# Side-chain swaps in a minibinder against a baseplate assembly protein

The surface that the binder covers on its target, a baseplate assembly protein, is built from loops. Distant stretches of the chain meet there, presenting isoleucine and valine side chains among polar residues and exposed backbone. The binder, a miniprotein of 63 residues, faces these loops with several strands and their connecting turns. All structures and binding effects described here are predictions rather than measurements, and they may be mistaken.

Target sequence: MSKITLDNATITESTIGDHINYTKREIVGYDPTYCNAWDERGNCIGTGGGDPIYGNVPYKTSAKINGTITATVTNVKINGKSPIVVGDKTNESDSYTIPTGGTYTSGSHTGVTTGSVTVGNAKNVYVNGKSVAIGGSTVTTHAGTSATIRDGLSSSVNIGG

Starting binder sequence: SRYVVARGRRFRVVPLSDRRGRPLALALDENGNAVAITDPDAPAESVDEAIELLRRRLEELLR

Structure prediction before any mutation:
């Protein structure tokens, strides 16, 4: 049984692969070697050089996406908060763990607002012509992953669907 | 602003609608908490009817 979703409701965590760029310092080659010792016949019997050359090798890892939903409705308040409707935008942030030895370079987002509620699921309940969201309603995140609205921030009024 | 009284308590009425624009009504208590809604599967034909259905539902809930 799900309840009307209100402003600042949270969405379930989702995961997107290959979202975060990082580098690791790795050997990518070696300096040339050269002979520095010779026998009586001119054969090389010792070498110098050959030191490792390091580079920053690029890699990718996944991110976990979390967020809240910001209401656009202003003319209705429930429990002091506006209800959420289809089309309302999220405010999302990525979290990630860089593998040991890695250094973050790019890909993380904070405060991104391009995700939105895509399915309301409140059966036959509308505000300003838009379907009202309930717990379990569908969100499409900024990264294109699918999340749902968590229960627990809704009003005490149950709306089926 | 519309209100409905049930069991001696005053509730603010919040307008909602069904898909076809038919009236539904939601009751808020004095703290702004939602306490009742009219049945979305049996929407009223007018706002006055929705408020009366809401009042009856509140009377039942507050017994």
């Amino acid at each position: 049984m799900s309840k009307i979703t209100l402003d600042n409701a949270t969405i379930t965590e989702s995961t997107i692969g290959d979202h975060i760029n990082y580098t690791k310092r790795e050997i990518v080659g070696y300096d040339p070697t050269y002979c520095n010792a010779w026998d009586e016949r001119g054969n090389c019997i010792g070498t110098g050089g050959g030191d490792p050359i390091y580079g920053n090798v690029p890699y990718k890892t996944s991110a976990k996406i979390n967020g809240t939903i910001t209401a656009t409705v202003t003319n209705v308040k429930i429990n002091g908060k506006s209800p959420i409707v289809v089309g309302d935008k999220t405010n999302e942030s990525d979290s990630y763990t860089i593998p040991t030895g890695g250094t973050y370079t790019s890909g993380s987002h904070t405060g991104v607002t391009t995700g939105s509620v895509t399915v309301g699921n409140a059966k036959n309940v509308y505000v300003n012509g838009k379907s009202v969201a309930i717990g379990g309603s569908t969100v499409t995140t900024h990264a294109g992953t699918s999340a749902t609205i968590r229960d627990g921030l809704s009003s005490s009024v149950n709306i089926g669907g | 602003s519309r209100y409905v009284v049930a069991r001696g308590r005053r509730f603010r009425v919040v307008p909602l609608s069904d898909r076809r624009g038919r009236p539904l009504a939601l009751a808020l208590d004095e703290n702004g908490n939602a306490v009742a809604i009219t049945d979305p599967d049996a929407p009223a034909e007018s706002v006055d009817e929705a408020i009366e259905l809401l009042r009856r539902r509140l009377e039942e809930l507050l017994r």

At the start, the binder's Leu16, Leu24 and Pro40 rest against target Val125, while its Leu26 and Leu28 meet target Ile78. Binder Leu26, Ala34 and Ile37 contact target Val157, and binder Ser17 and Arg19 hydrogen-bond to target Tyr126. Each trial makes one or two swaps in the best design so far and is compared with it.

## Trial 1: A34Q and A36E

Think of A34Q with A36E as a large upgrade to predicted binding. In a binder loop, Ala34 touches target Val157 and forms a backbone hydrogen bond to Ser156. Gln34 instead reaches target Lys3, Ile4 and Ile78 and hydrogen-bonds to the Ile4 backbone. Position 36, on the fourth strand, only grazes target Val157 before and after. The contacts point to the glutamine, although this trial cannot separate the swaps. Both are carried forward.

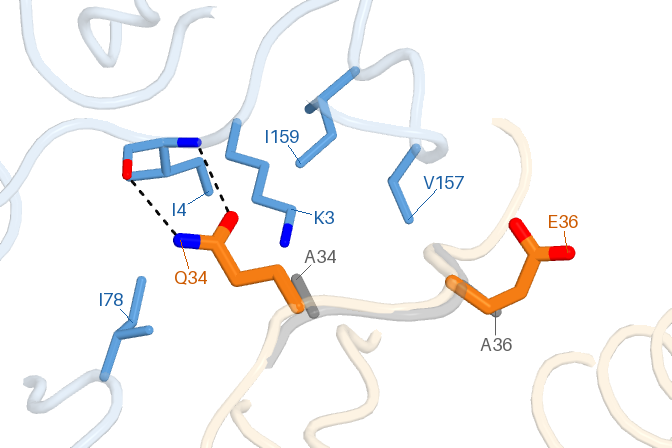
A34Q and A36E near target Lys3, Ile4, Ile78 and Val157, with the old binder laid onto the new pose, old side chains in gray, new ones in orange and target residues in blue. The close-ups each come from a single predicted structure, whose polar contacts are dashed; the text follows the consensus of the predictions, so the two can differ.

## Trial 2: L28Y

For L28Y, the predicted affinity is much worse. Leu28, on the binder's third strand, lies against target Ile78, but with tyrosine there the binder cannot be placed reliably. The rigid ring may be too bulky for this spot. Leu28 stays.

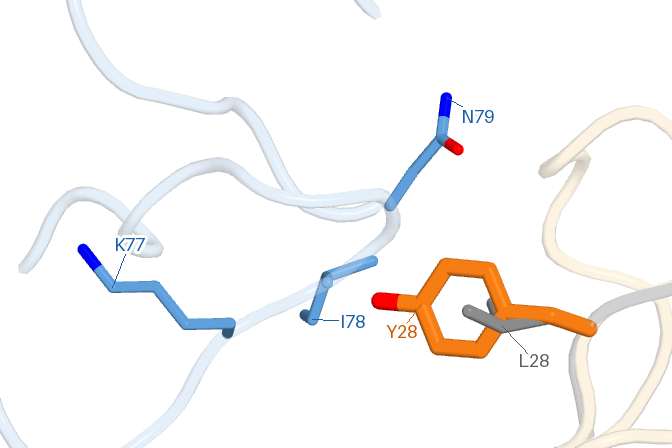
L28Y near target Lys77, Ile78 and Asn79, with the variant laid onto the earlier pose.

## Trial 3: R19E and D41A

The pair under evaluation is R19E with D41A, and the result is a looser predicted binder than the best design so far. Glu19, in a loop, still lies against target Tyr126 and bonds through its backbone to Asn124, but it lacks the arginine's hydrogen bond to Tyr126. Ala41 loses the aspartate's faint contact with target Asn124, and binder Ile37 leaves target Ile159. Either swap could be responsible, and neither is kept.

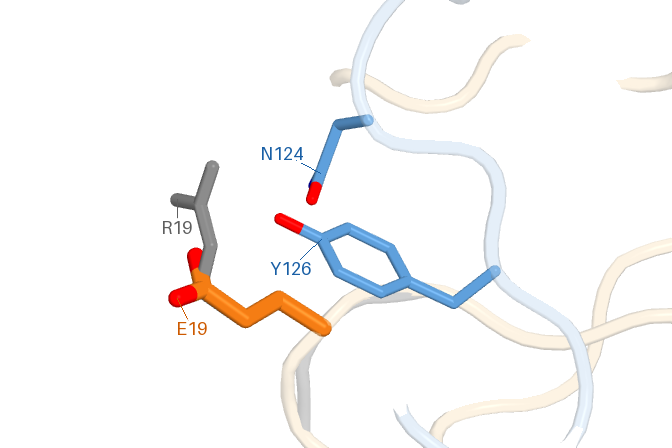
R19E beside target Asn124 and Tyr126.

## Trial 4: L28E

L28E in the binder is expected to raise affinity for the target. The leucine's contact with target Ile78 gives way to a hydrogen bond from Glu28 to the backbone of target Asn79, and binder Arg12 gains one to the backbone of target Lys77. A flexible side chain with a polar tip seems to suit the exposed main chain of this loop. Glu28 joins the best design so far.

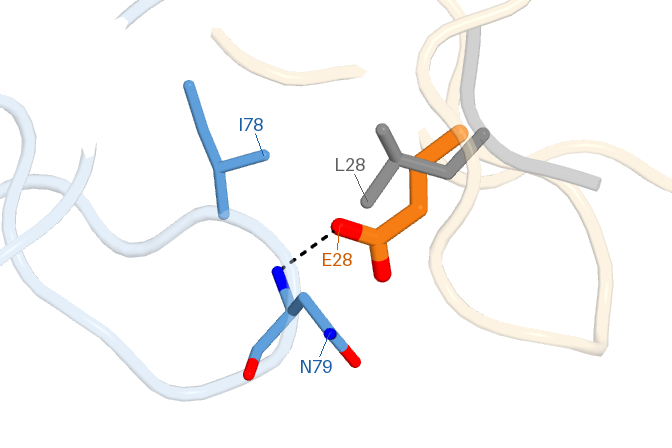
L28E beside target Ile78 and Asn79.

## Trial 5: Q34A

With Q34A, predicted binding weakens sharply. Gln34 now contacts target Lys3, Ile4, Ile78 and Val157 and bonds to the Ile4 backbone, whereas alanine retains only Val157. Binder Ile37 also shifts from target Val125 to Val157. Because Glu36 remains, this reversal isolates the glutamine, whose value probably lies in bridging separate target loops. Gln34 is retained.

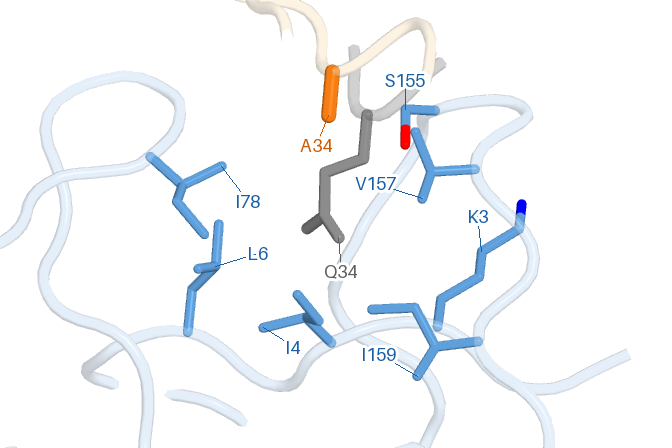
Q34A among target Lys3, Ile4, Ile78 and Val157.

## Trial 6: S17R and D18F

Think of S17R with D18F as a large downgrade to predicted binding. On the binder's second strand, Ser17 pairs backbone to backbone with target Tyr126 and makes a further hydrogen bond to that residue's main chain. Asp18 only brushes target Asn124 and Tyr126. The variant has no dependable pose, perhaps because larger side chains disturb the pairing. The pair is discarded without either swap being singled out.

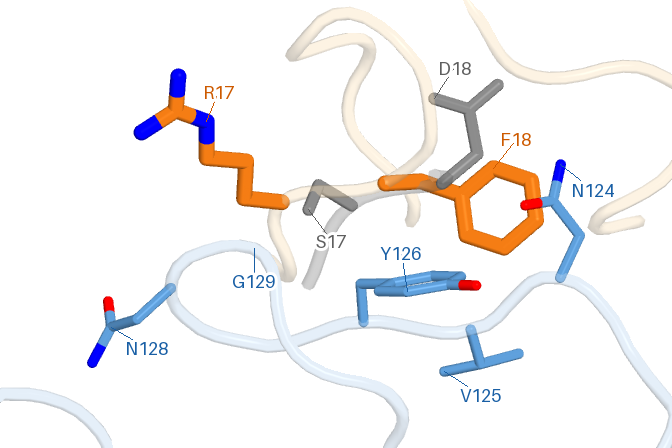
S17R and D18F near target Asn124, Val125 and Tyr126, with the variant laid onto the earlier pose.

## Trial 7: L24K

For L24K, the predicted affinity is maintained. Leu24, on the third strand, sits against target Val125, while lysine only skims Asn124 and Val125. Binder Pro40 also loses its packing against those two residues. These contacts appear dispensable, but with nothing gained, Leu24 stays.

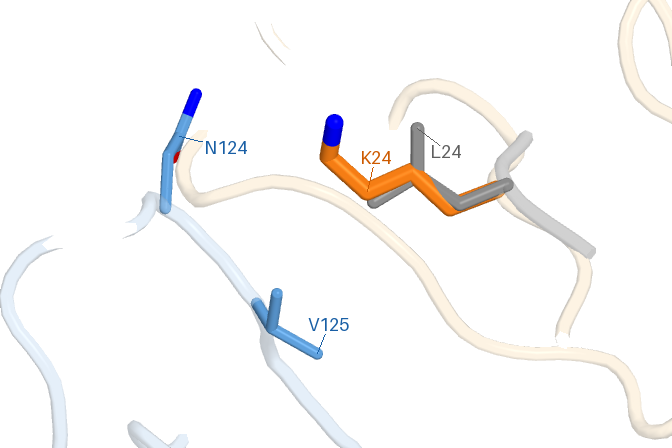
L24K beside target Asn124 and Val125.

## Trial 8: R12W and E36W

Here R12W and E36W are evaluated together, and the variant is predicted to bind about as tightly as the best design so far. Trp12, on the second strand, gives up the arginine's bond to the target Lys77 backbone. Trp36 spreads over target Asn158, Ile159 and Gly160, and the backbone of binder Pro40 gains a bond to target Asn124. Gains and losses may cancel, or each may matter little. Neither swap is adopted.

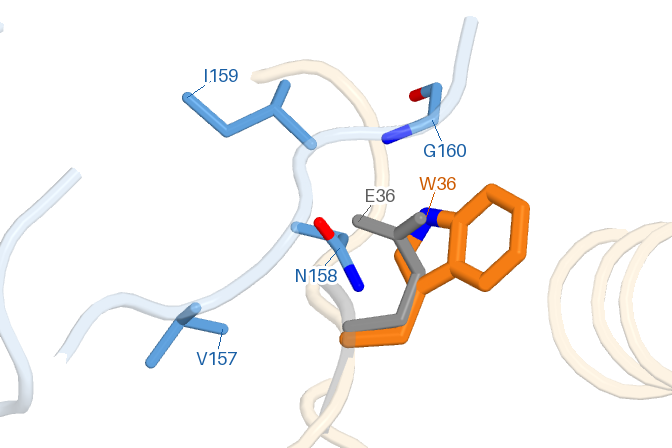
E36W beside target Val157, Asn158, Ile159 and Gly160.

## Trial 9: L16R and S17M

L16R with S17M in the binder is expected to lower affinity greatly. The pair removes both the leucine that covers target Val125 and the serine that bonds to target Tyr126, and no convincing pose emerges. A charge against a nonpolar surface and a longer side chain at the backbone pairing are both plausible causes. Both swaps are dropped.

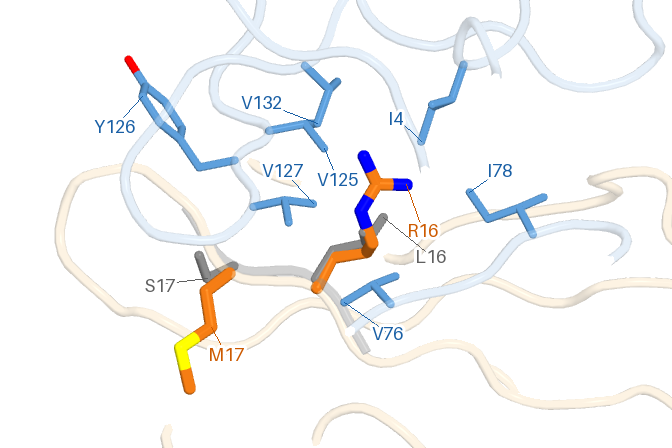
L16R and S17M near target Ile4, Val76, Val125 and Tyr126, with the variant laid onto the earlier pose.

## Trial 10: L16Q

With L16Q, predicted binding weakens severely. The leucine's contact with target Val125 is exchanged for a pose too uncertain to interpret. Since even an uncharged polar residue of similar size has this effect, position 16 probably needs hydrophobic character, which would also fit the arginine result. Leu16 remains.

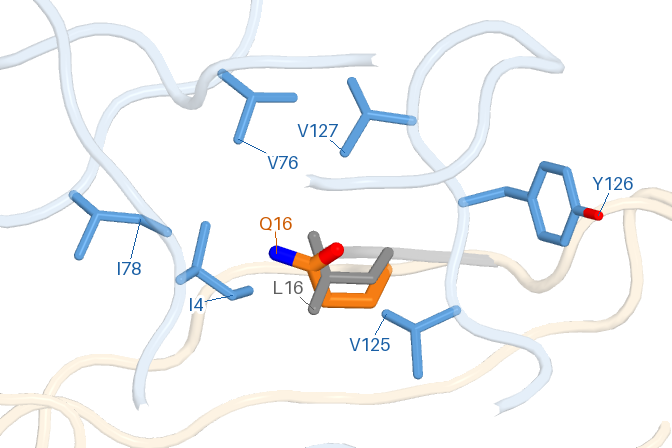
L16Q near target Ile4, Val76, Ile78 and Val125, with the variant laid onto the earlier pose.

## Trial 11: E28S

Think of E28S as a downgrade to predicted binding. Serine only grazes target Ile78 and Asn79, apparently too short to make the glutamate's backbone bond. Binder Arg12 loses its bond to target Lys77, Leu16 its contact with target Val125, and Ser17 its extra bond to target Tyr126. A new backbone bond from binder Pro40 to target Asn124 does not compensate. Position 28 seems to need reach as well as polarity, and Glu28 is kept.

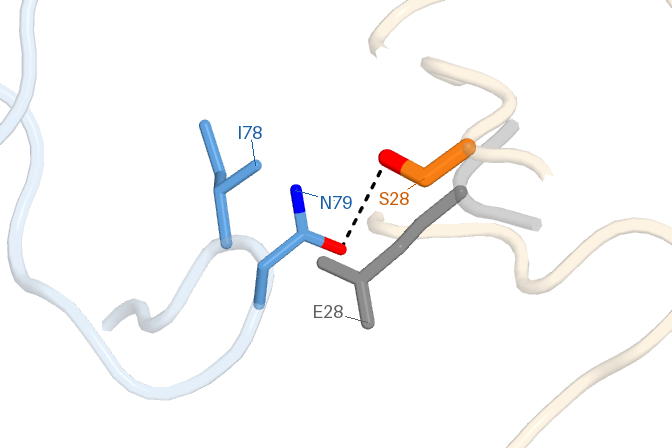
E28S beside target Ile78 and Asn79.

## Trial 12: R19E

For R19E alone, the predicted affinity is essentially unchanged. Glu19 still lies against target Tyr126, although the backbone bond to target Asn124 disappears. This might implicate D41A in trial 3, but the comparison is imperfect, because Arg19 in the present design already lacks its earlier hydrogen bond to Tyr126. Arg19 stays.

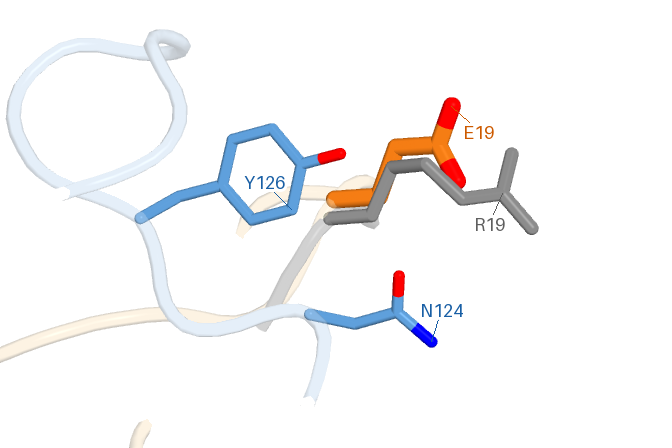
R19E beside target Asn124 and Tyr126.

## Trial 13: R12V

The swap under evaluation is R12V, and the variant is predicted to bind about as tightly as the best design so far. Valine, like tryptophan before it, makes no lasting contact with the target. The arginine's bond to the target Lys77 backbone therefore seems to add little, which suggests that the benefit of L28E does not rest on it. The swap is not carried forward.

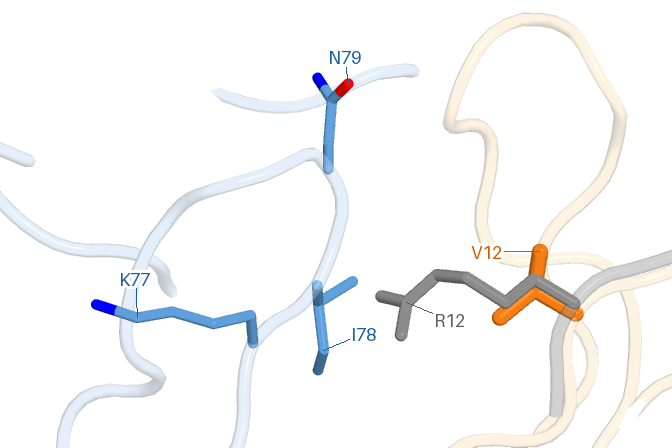
R12V near target Lys77, Ile78 and Asn79.

## Trial 14: P15A and S17L

P15A with S17L in the binder is expected to lower affinity substantially. Ala15, on the second strand, loses the proline's light touch on target Val76. Leu17 preserves the backbone pairing with target Tyr126 but not the additional hydrogen bond, which presumably requires the serine hydroxyl. Removing the proline could also loosen the strand, so the cause remains open. Neither swap is kept.

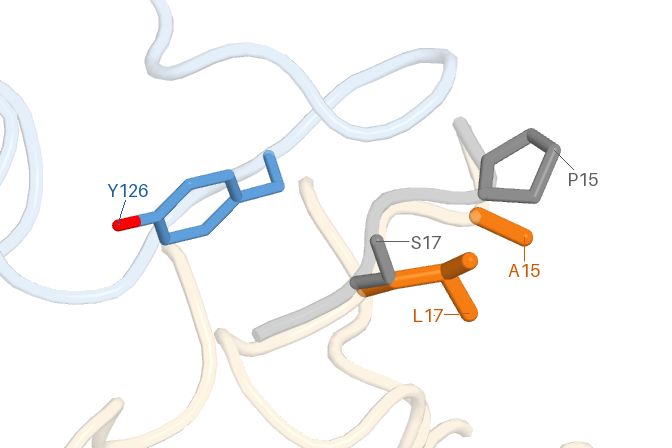
P15A and S17L, shown with target Tyr126.

## Trial 15: D18Q

With D18Q, predicted binding weakens greatly. Both side chains only brush target Asn124 and Tyr126. Binder Arg19 loses its backbone bond to target Asn124, but that bond is lost without penalty in trial 12, so the contacts do not explain the result. Asp18 may help shape the adjoining binder loop, and it is retained.

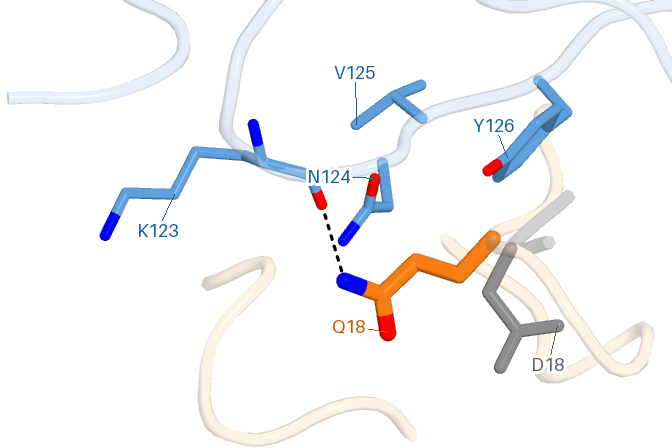
D18Q near target Lys123, Asn124, Val125 and Tyr126.

## Trial 16: E36P and I37A

Think of E36P with I37A as neutral for predicted binding. Pro36 trades a faint contact with target Val157 for one with Met1, and Ala37 gives up the isoleucine's packing against target Val125 and Ile159. Meanwhile binder Leu16 gains target Ile4, and the backbone of binder Pro40 bonds to target Asn124, which may offset the loss. The pair is not adopted.

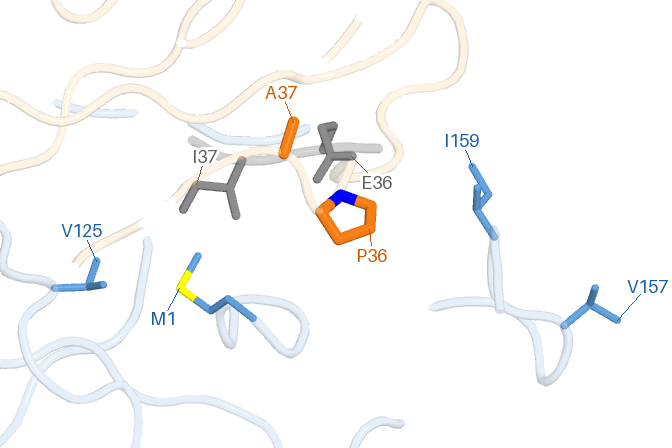
E36P and I37A near target Met1, Val125, Val157 and Ile159.

## Trial 17: V35D

For V35D, the predicted affinity holds steady. Val35, on the fourth strand, only skirts target Ser156 and Val157, and aspartate keeps a slight contact with Val157. The bond from binder Pro40 to target Asn124 appears again. A charge is probably tolerated because the position is peripheral. Val35 stays.

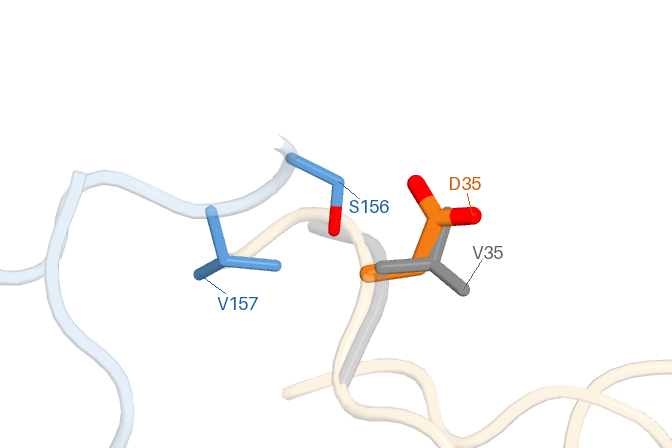
V35D beside target Ser156 and Val157.

## Trial 18: V35A

The swap under evaluation is V35A, and its predicted binding matches that of the best design so far. Alanine loses even the valine's marginal contacts with target Ser156 and Val157, again suggesting that this side chain contributes little. The swap is not kept.

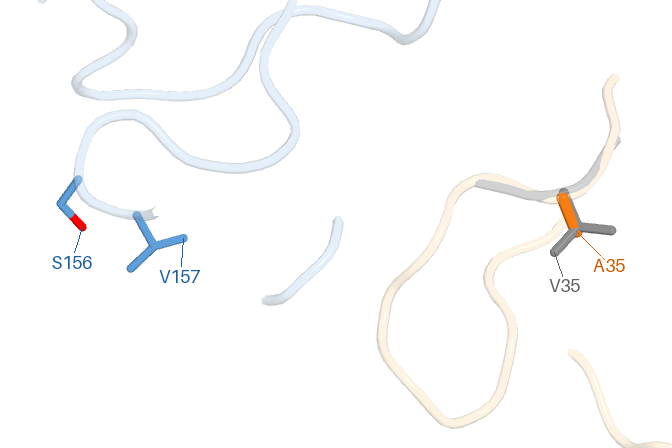
V35A near target Ser156 and Val157.

## The resulting design

The best design overall comes from trial 4 and carries L28E, A34Q and A36E. It is predicted to bind far better than the starting design, with a confidently modelled interface.

Final binder sequence: SRYVVARGRRFRVVPLSDRRGRPLALAEDENGNQVEITDPDAPAESVDEAIELLRRRLEELLR

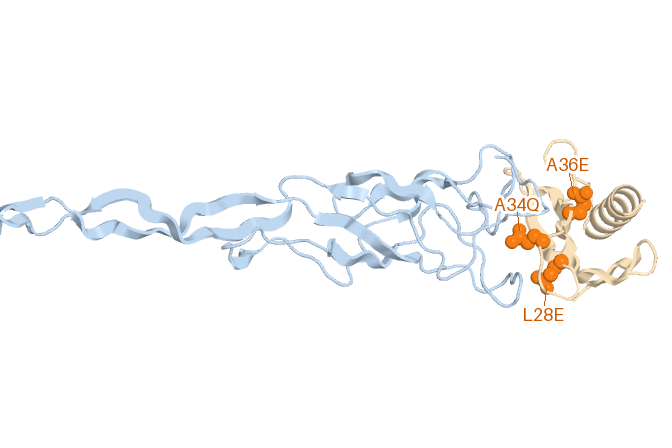
The whole final complex, with the target in pale blue, the binder in pale orange and the side chains that differ from the start as orange spheres.

## What this target wants from a binder

The predictions favor a binder that covers the target's nonpolar side chains while hydrogen-bonding to the backbone of its loops. Binder position 34 is well served by glutamine, which reaches from target Ile78 and Val157 to the Ile4 backbone, and poorly by alanine. Position 28 favors glutamate bonded to the target Asn79 backbone, over leucine, the short serine and especially the bulky tyrosine. Position 16 favors hydrophobic leucine against target Val125, and polar replacements are best avoided.

The predictions also favor keeping Asp18, despite its sparse contacts, and Ser17 at the pairing with target Tyr126. Every variant with a larger residue at position 17 fares much worse, though always alongside a second swap. Binder Val14 and Leu26 cover target Ile78 but are untested. Positions 12, 19, 24 and 35, and positions 36 and 37 within paired swaps, accept very different side chains with little predicted effect, which makes them the likeliest places to vary the binder.